The target is a DUF6985 domain-containing protein from Bacillales.

Target sequence: MHFRNDMSHFLHRVEMALFTYYQENYLEYRELVGEDEADKVTPEIQTIAELNSFVTPTELIVRRVRENGIRRLGLLFDCCWDDNGVGVRIENESIVEIGYQDIVL

Starting minibinder sequence: PTEEEAKEIVKARLKEELPNMSPETSEHDLIELAGIDLAEVLDIEIDDDGDITFTPEQLKLIFDIAEDVLYYKYLERLNQ

Predicted structure:
Amino acid sequence: MHFRNDMSHFLHRVEMALFTYYQENYLEYRELVGEDEADKVTPEIQTIAELNSFVTPTELIVRRVRENGIRRLGLLFDCCWDDNGVGVRIENESIVEIGYQDIVL
Amino acid sequence: PTEEEAKEIVKARLKEELPNMSPETSEHDLIELAGIDLAEVLDIEIDDDGDITFTPEQLKLIFDIAEDVLYYKYLERLNQ
């Protein structure tokens, strides 16, 4: 069996974390985008698959320097609810923060 | 080299280095190493903060490299 469909779940963990972030914050984003746009760009969703329609990866950032022993990756996404996008910071295998893109810069 | 050629160069380098890596080397570690090696091969600059920034296409290459090397590492363990 040479399928590579399940050797790594790294991106799936990121998707799950983004879904949780969206569920915790989308009502606030609905207020920010306004009533005319809220159902288009910040709908109530039930599944990760629905979220993937609203986010697109734009960058990976690898921090070359490990002076404190922390390994750091940043993933940046365009998203429909904020022109500034969303970022995911990963340290030592753990997603440690999701928010505005500057958290990974 | 082209980005597809660089992908194959980096895959080969990481597989050659696997015996020198910790057995605990994770997918995160391989993503980091793939990114560093890809940047070297493609001559991508490191910014003042020590960060290497990759485009969506390069991100895809890096994840493909890491998954391939991780699978190779898994197969090598089964053959021991």

All structures and effects on binding here are computed, not measured, and may be mistaken.

Q: The binder's H28, in helix 2, rests against target R71, L73 and E93 and hydrogen-bonds to the E93 backbone. What does H28Q do?

A: Predicted binding is about the same, so the starting design stays. Glutamine trades contact with target R71 for F10 and keeps the backbone bond, which may explain why it can stand in for histidine.

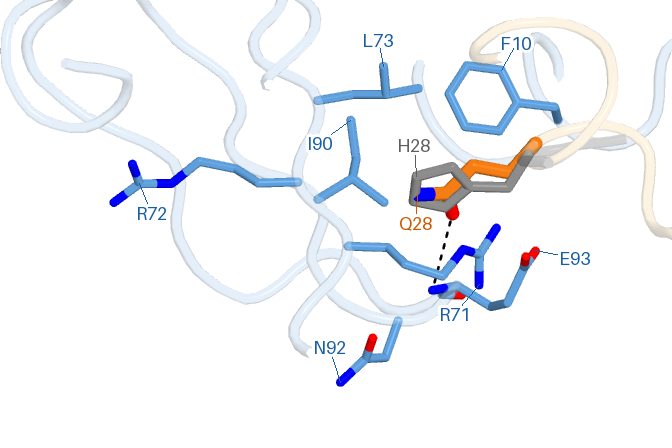
H28Q near target F10, L73 and E93, with the old side chain gray, the new one orange and target residues blue. Throughout, dashed lines are the polar contacts of just the one model drawn; some don't hold up in repeat predictions, and the text doesn't count them.

Q: Binder G50 and I52 form backbone bonds with target R64 and V62, while binder I62 and Y74 touch target L60 and M7. How does G50L+I52A+I62E+Y74L fare?

A: It is a far poorer predicted binder and is dropped. The model cannot place it reliably. A charge beside the target's nonpolar L60 may be costly, but no swap is tested alone.

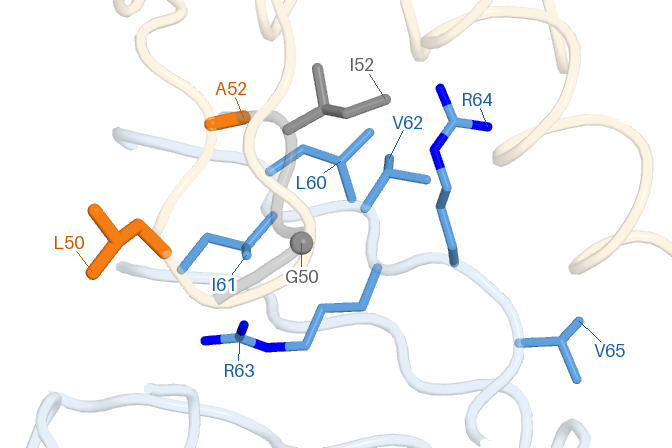
I52A and G50L beside target V62, R63 and R64.

Q: Binder P56, early in helix 3, touches target T58. What follows from P56A?

A: The result is a better predicted binder and becomes the best design so far. Alanine keeps the contact and adds a backbone hydrogen bond with target T58, probably because it has the amide hydrogen that proline lacks. Binder E27 also gains a bond to the target's F10 backbone.

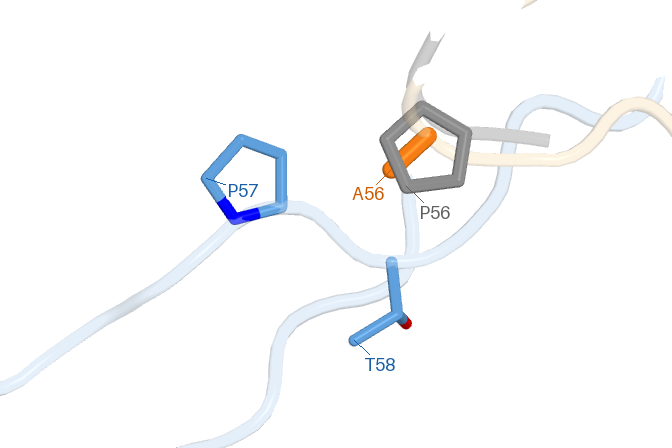
P56A beside target P57 and T58.

Q: With A56 carried forward, what about E32A? Binder E32, in helix 2, forms a salt bridge with target R66.

A: This design is a poorer predicted binder and is set aside. The bridge disappears, alanine only grazes target V62 and L73, and binder H28 loses its bond to the target's E93 backbone. A methyl group seems too short to engage this surface.

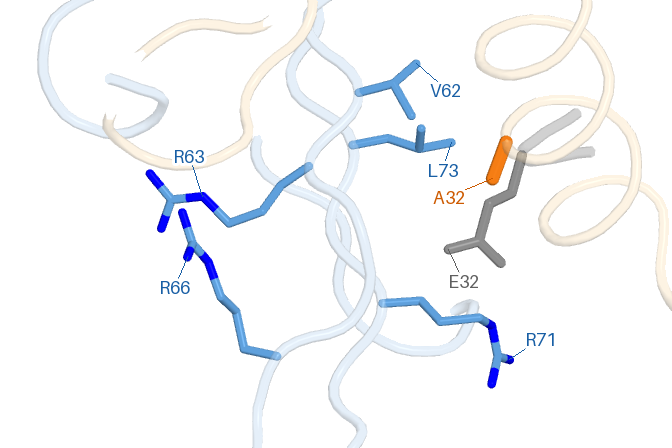
E32A among target V62, R66, R71 and L73.

Q: Binder H28 bonds to the target's E93 backbone, and binder I31, F54 and F63 touch target F10/L73, L60/V62 and F10/L11, respectively. What does H28M+I31P+F54L+F63L do?

A: It gives a poorer predicted binder and is not kept. Methionine cannot make the side-chain hydrogen bond, proline loses target L73, and binder L54 loses target V62, though binder L63 keeps its partners. Proline may also distort helix 2, so several causes are plausible.

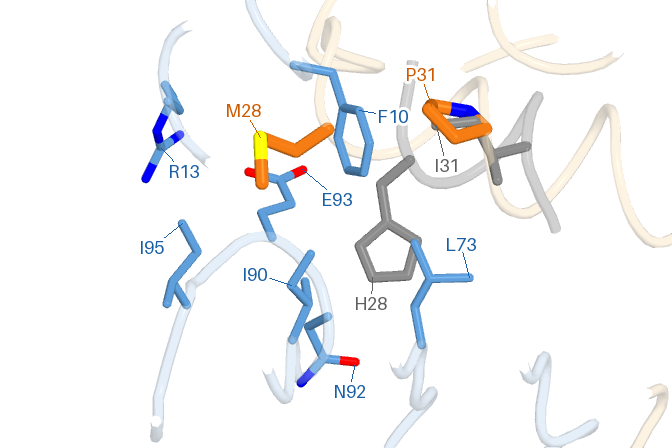
H28M and I31P near target F10, R13, L73 and E93.

Q: Binder D29 and D51 form salt bridges with target R71 and R63, while binder I31 and F63 both touch target F10. How does D29V+I31T+D51Y+F63R compare?

A: It is a far poorer predicted binder, with no trustworthy docked arrangement, and is discarded. Removing acids that face arginines could hurt, as could putting polar groups against target F10, but these effects cannot be separated.

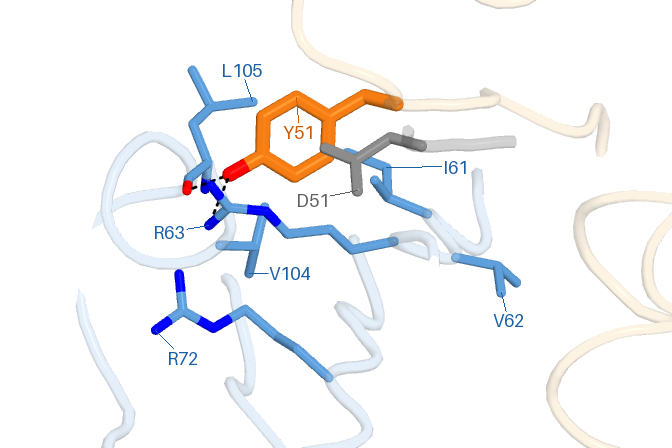
D51Y near target I61, R63 and R72.

Q: In the A56 design, binder H28 contacts target R71, L73, N92 and E93, including the E93 backbone. What does H28Q do here?

A: Predicted binding is essentially unchanged, and histidine stays. Glutamine again preserves the backbone bond, apparently a role either residue can fill. Binder E32 switches its salt bridge from target R66 to R71, suggesting that the R66 pairing is replaceable.

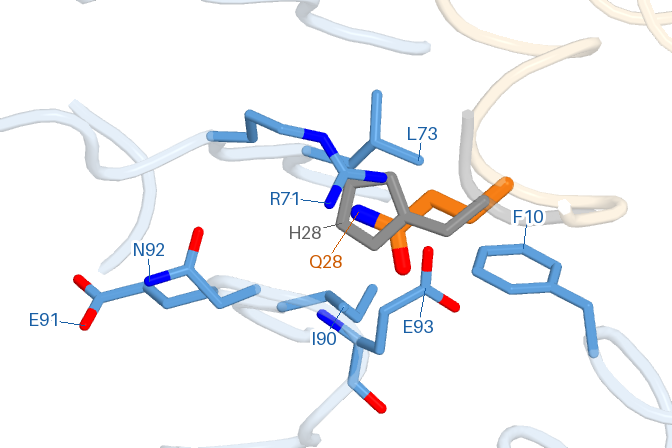
H28Q beside target F10, R71, L73, N92 and E93.

Q: Binder E27 hydrogen-bonds to target S8 and the F10 backbone, and binder D51 pairs with target R63. Binder F54 covers target L60 and V62, while binder Y71 now has no regular partner. What comes of E27K+D51N+F54Y+Y71F?

A: A far poorer predicted binder results and is dropped. Lysine gives up glutamate's hydrogen bonds for one to the target's D6 backbone, and asparagine loses the salt bridge. Binder Y54 keeps the old contacts and F71 stays uninvolved, so the lost acids are the likelier causes.

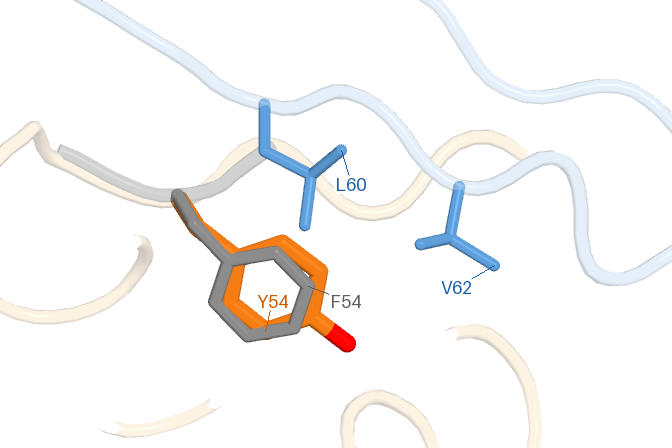
F54Y beside target L60 and V62.

Q: Binder D68, in helix 3, now only brushes target R4. How does D68Y fare?

A: It is an about equally good predicted binder and is not adopted. Tyrosine also makes just glancing contact with target R4, so this position probably contributes little.

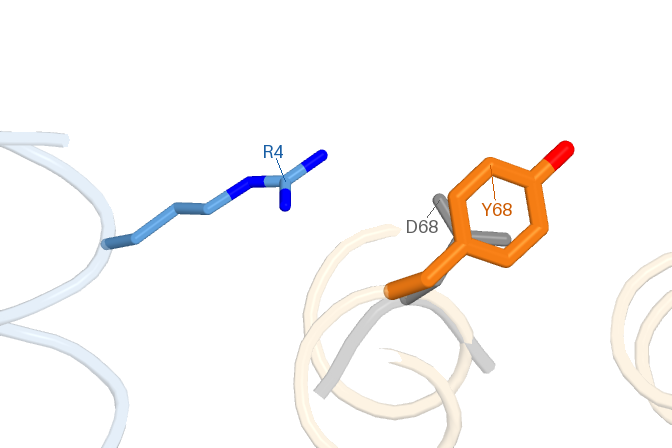
D68Y near target R4.

Q: Binder I36 and I46 lean on target R64, binder G50 bonds to its backbone, and binder F63 touches target F10 and L11. What does I36E+I46E+G50F+F63N do?

A: Predicted binding hardly shifts, and the best design so far stands. Binder E36 makes little contact, but E46 forms a salt bridge with target R64, and binder F50 keeps the backbone bond. Binder N63 loses target F10 yet hydrogen-bonds to target S8. These positions may be tolerant, or gains may offset losses.

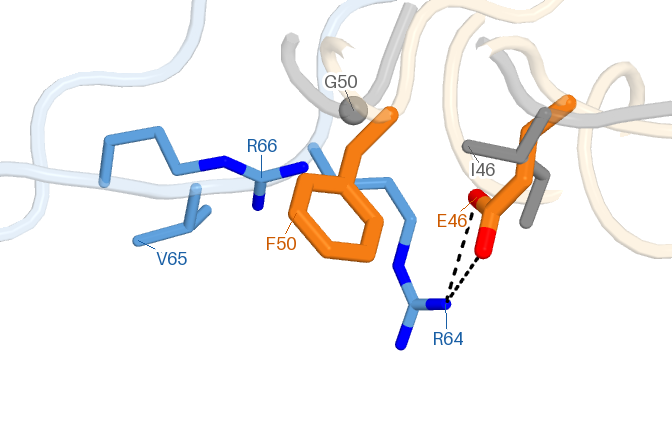
G50F and I46E near target R64, V65 and R66.

Q: Binder S26 hydrogen-bonds to target E93, binder I36 and I52 touch target R64, and binder F54 covers target L60 and V62. How does S26G+I36K+I52L+F54L compare?

A: It is a poorer predicted binder and is left behind. Glycine has no hydroxyl to offer target E93. Binder K36 and L52 lose contact with target R64, whose charge may repel lysine, and binder L54 again misses target V62. Any of these could contribute.

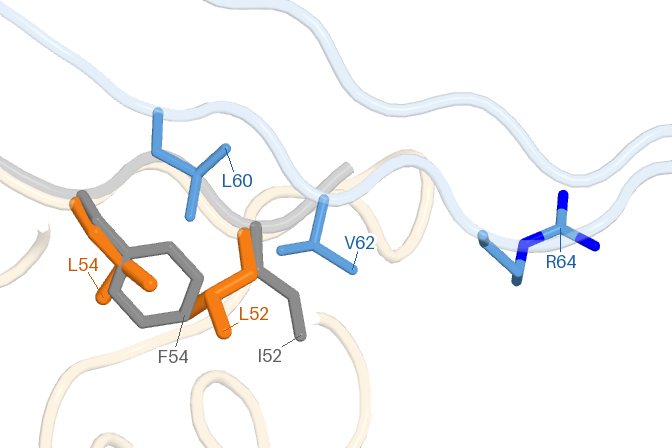
F54L and I52L beside target L60, V62 and R64.

Q: Binder H28 bonds to the target's E93 backbone, and binder E32 pairs with target R66. Binder A34 has no lasting target contact, and binder L59 touches target L60 and L75. What follows from H28Q+E32M+A34G+L59A?

A: This is a better predicted binder, and all four swaps enter the best design so far. Binder Q28 bonds to the backbones of target R71 and E93, while binder M32 nestles among target V62, R71, R72 and L73. Binder G34 stays out of contact, and A59 retains only target L60. Methionine's long, flexible, nonpolar chain may fill space that alanine could not. H28Q alone made no clear difference, but the gain cannot be assigned to one swap.

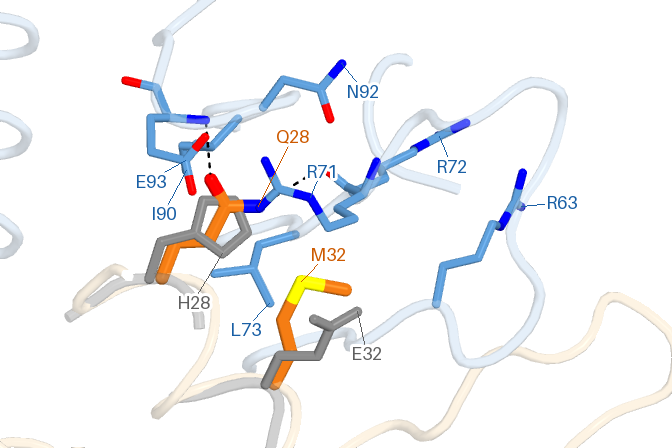
H28Q and E32M among target R71, R72, L73 and E93.

Q: Binder F54, in strand 1, bonds to the target's L60 backbone and covers L60 and V62. What does F54P do to the updated design?

A: The swap yields a poorer predicted binder and is rejected. The bond to target L60 survives, but contact with V62 goes, as does binder G50's backbone bond with target R64. Proline probably covers too little of this nonpolar patch and disturbs the strand pairing.

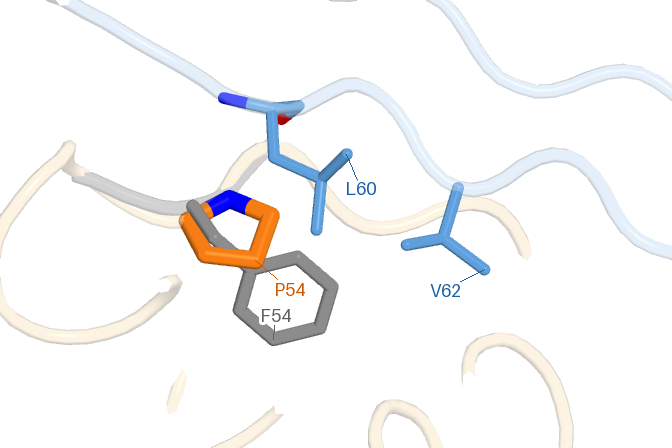
F54P beside target L60 and V62.

Q: Binder S26, in the loop before helix 2, touches and hydrogen-bonds to target E93. How does S26T fare?

A: There is no clear change in predicted binding, so serine remains. Threonine makes the same contacts, presumably because it also carries a hydroxyl.

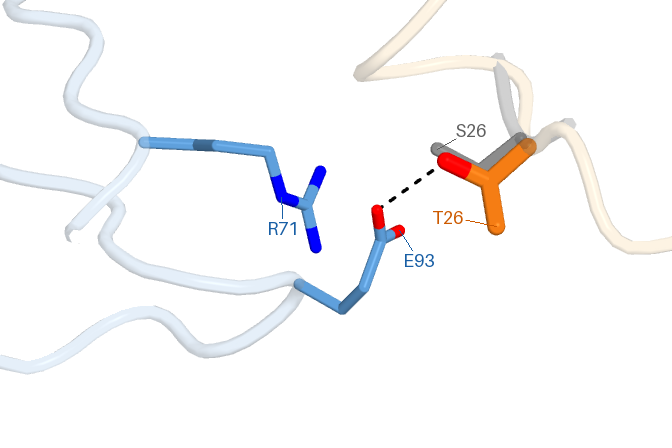
S26T near target R71 and E93.

Q: Binder E27 hydrogen-bonds to target S8 and the H9 and F10 backbones. Binder F54 covers target L60 and V62, binder A56 touches and bonds to target T58, and binder E67 pairs with target R4. What about E27A+F54Y+A56G+E67R?

A: The combination is a poorer predicted binder and is not retained. Binder A27 loses those hydrogen bonds, and R67 abandons the salt bridge and touches target M7. Binder G56 keeps only its backbone bond, while Y54 preserves the old contacts. The missing polar interactions are a plausible cause, though none is isolated.

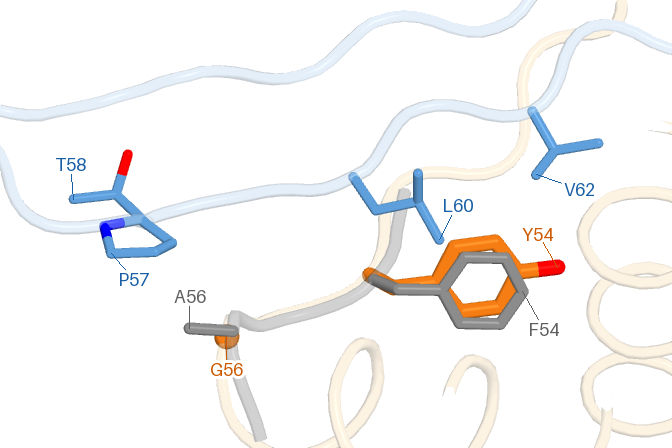
F54Y and A56G near target T58, L60 and V62.

Q: Binder S26 bonds to target E93, and binder I31 touches target F10 and L73. Binder A56 meets target T58, and binder L70 meets target M7. What does S26T+I31V+A56V+L70Y do?

A: It makes a far poorer predicted binder and is discarded. Binder V31 loses target F10, as does binder E27, and binder Y70 loses target M7. Binder V56 keeps its backbone bond and touches target P57. Since S26T alone was neutral, the other swaps are more suspect, perhaps through a loosened hold on target M7 and F10.

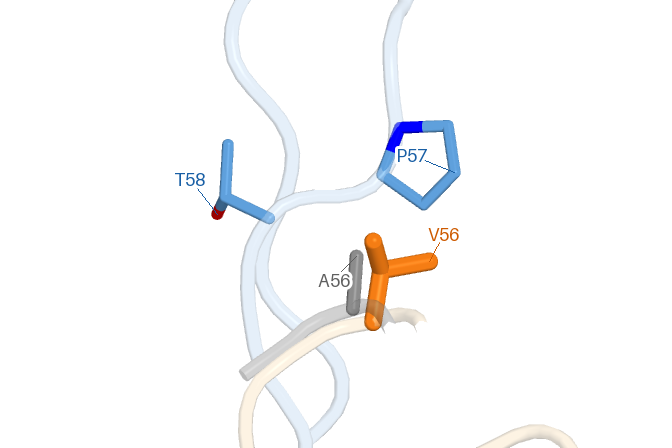
A56V beside target P57 and T58.

Q: Binder E27 bonds to target S8, H9 and F10, and binder I31 touches target F10 and L73. Binder D49 skims target R63, and binder F54 covers target L60 and V62. How does E27R+I31S+D49H+F54A compare?

A: It is a far poorer predicted binder and is dropped. No reliable complex emerges, so its contacts are unknown. Reversing the charge at binder position 27 while shrinking nonpolar side chains at 31 and 54 may remove too much support.

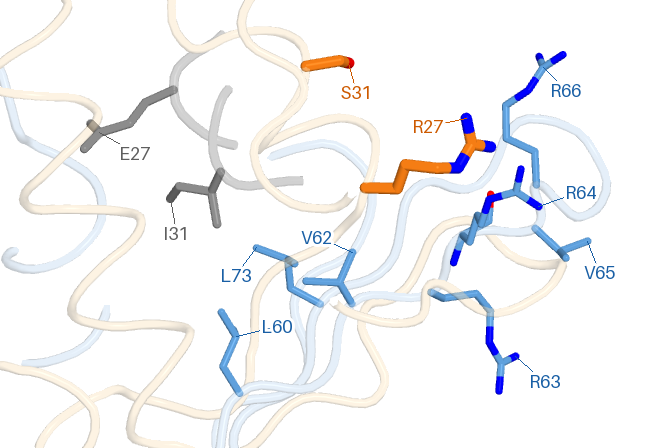
E27R and I31S overlaid on the earlier design's pose, with target V62, R64, R66 and L73 drawn.

The best design overall carries H28Q+E32M+A34G+P56A+L59A. It is a far better predicted binder than the start, with a confidently modelled interface.

Final sequence: PTEEEAKEIVKARLKEELPNMSPETSEQDLIMLGGIDLAEVLDIEIDDDGDITFTAEQAKLIFDIAEDVLYYKYLERLNQ

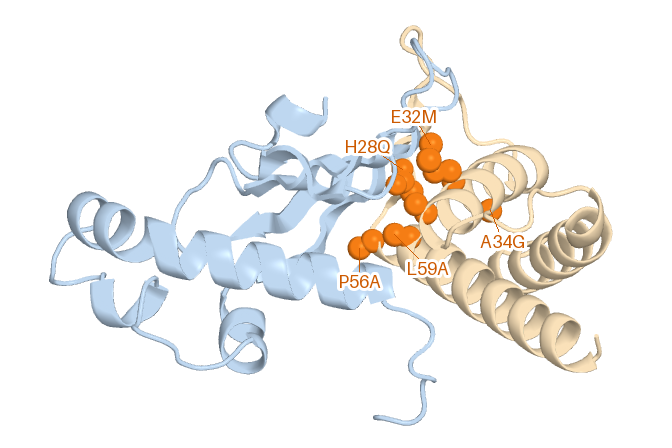
The final complex, with the target pale blue, the binder pale orange and side chains that differ from the start as orange spheres.

The predictions favor a binder whose backbone pairs with target T58, L60, V62 and R64 through binder positions 56, 54, 52 and 50. Alanine suits position 56, and phenylalanine at 54 covers target L60 and V62. Proline is disfavored at both.

In binder helix 2, they favor glutamate at 27 for hydrogen bonds to target S8, H9 and F10, and isoleucine at 31 against target F10 and L73. Every design altering either fares worse, although always with other swaps present. Binder position 28 accepts histidine or glutamine for bonding to the target's E93 backbone, and 26 accepts serine or threonine. Position 32 appears to need a long side chain, with methionine in the best design and alanine one to avoid.

More tentatively, the predictions favor keeping binder acids at 29, 51 and 67 opposite target R71, R63 and R4, and nonpolar contact from binder I62 to target L60 and from binder L70 and Y74 to target M7. Binder position 68 looks freer to vary, as do 36, 46, 50 and 63 in at least one combination.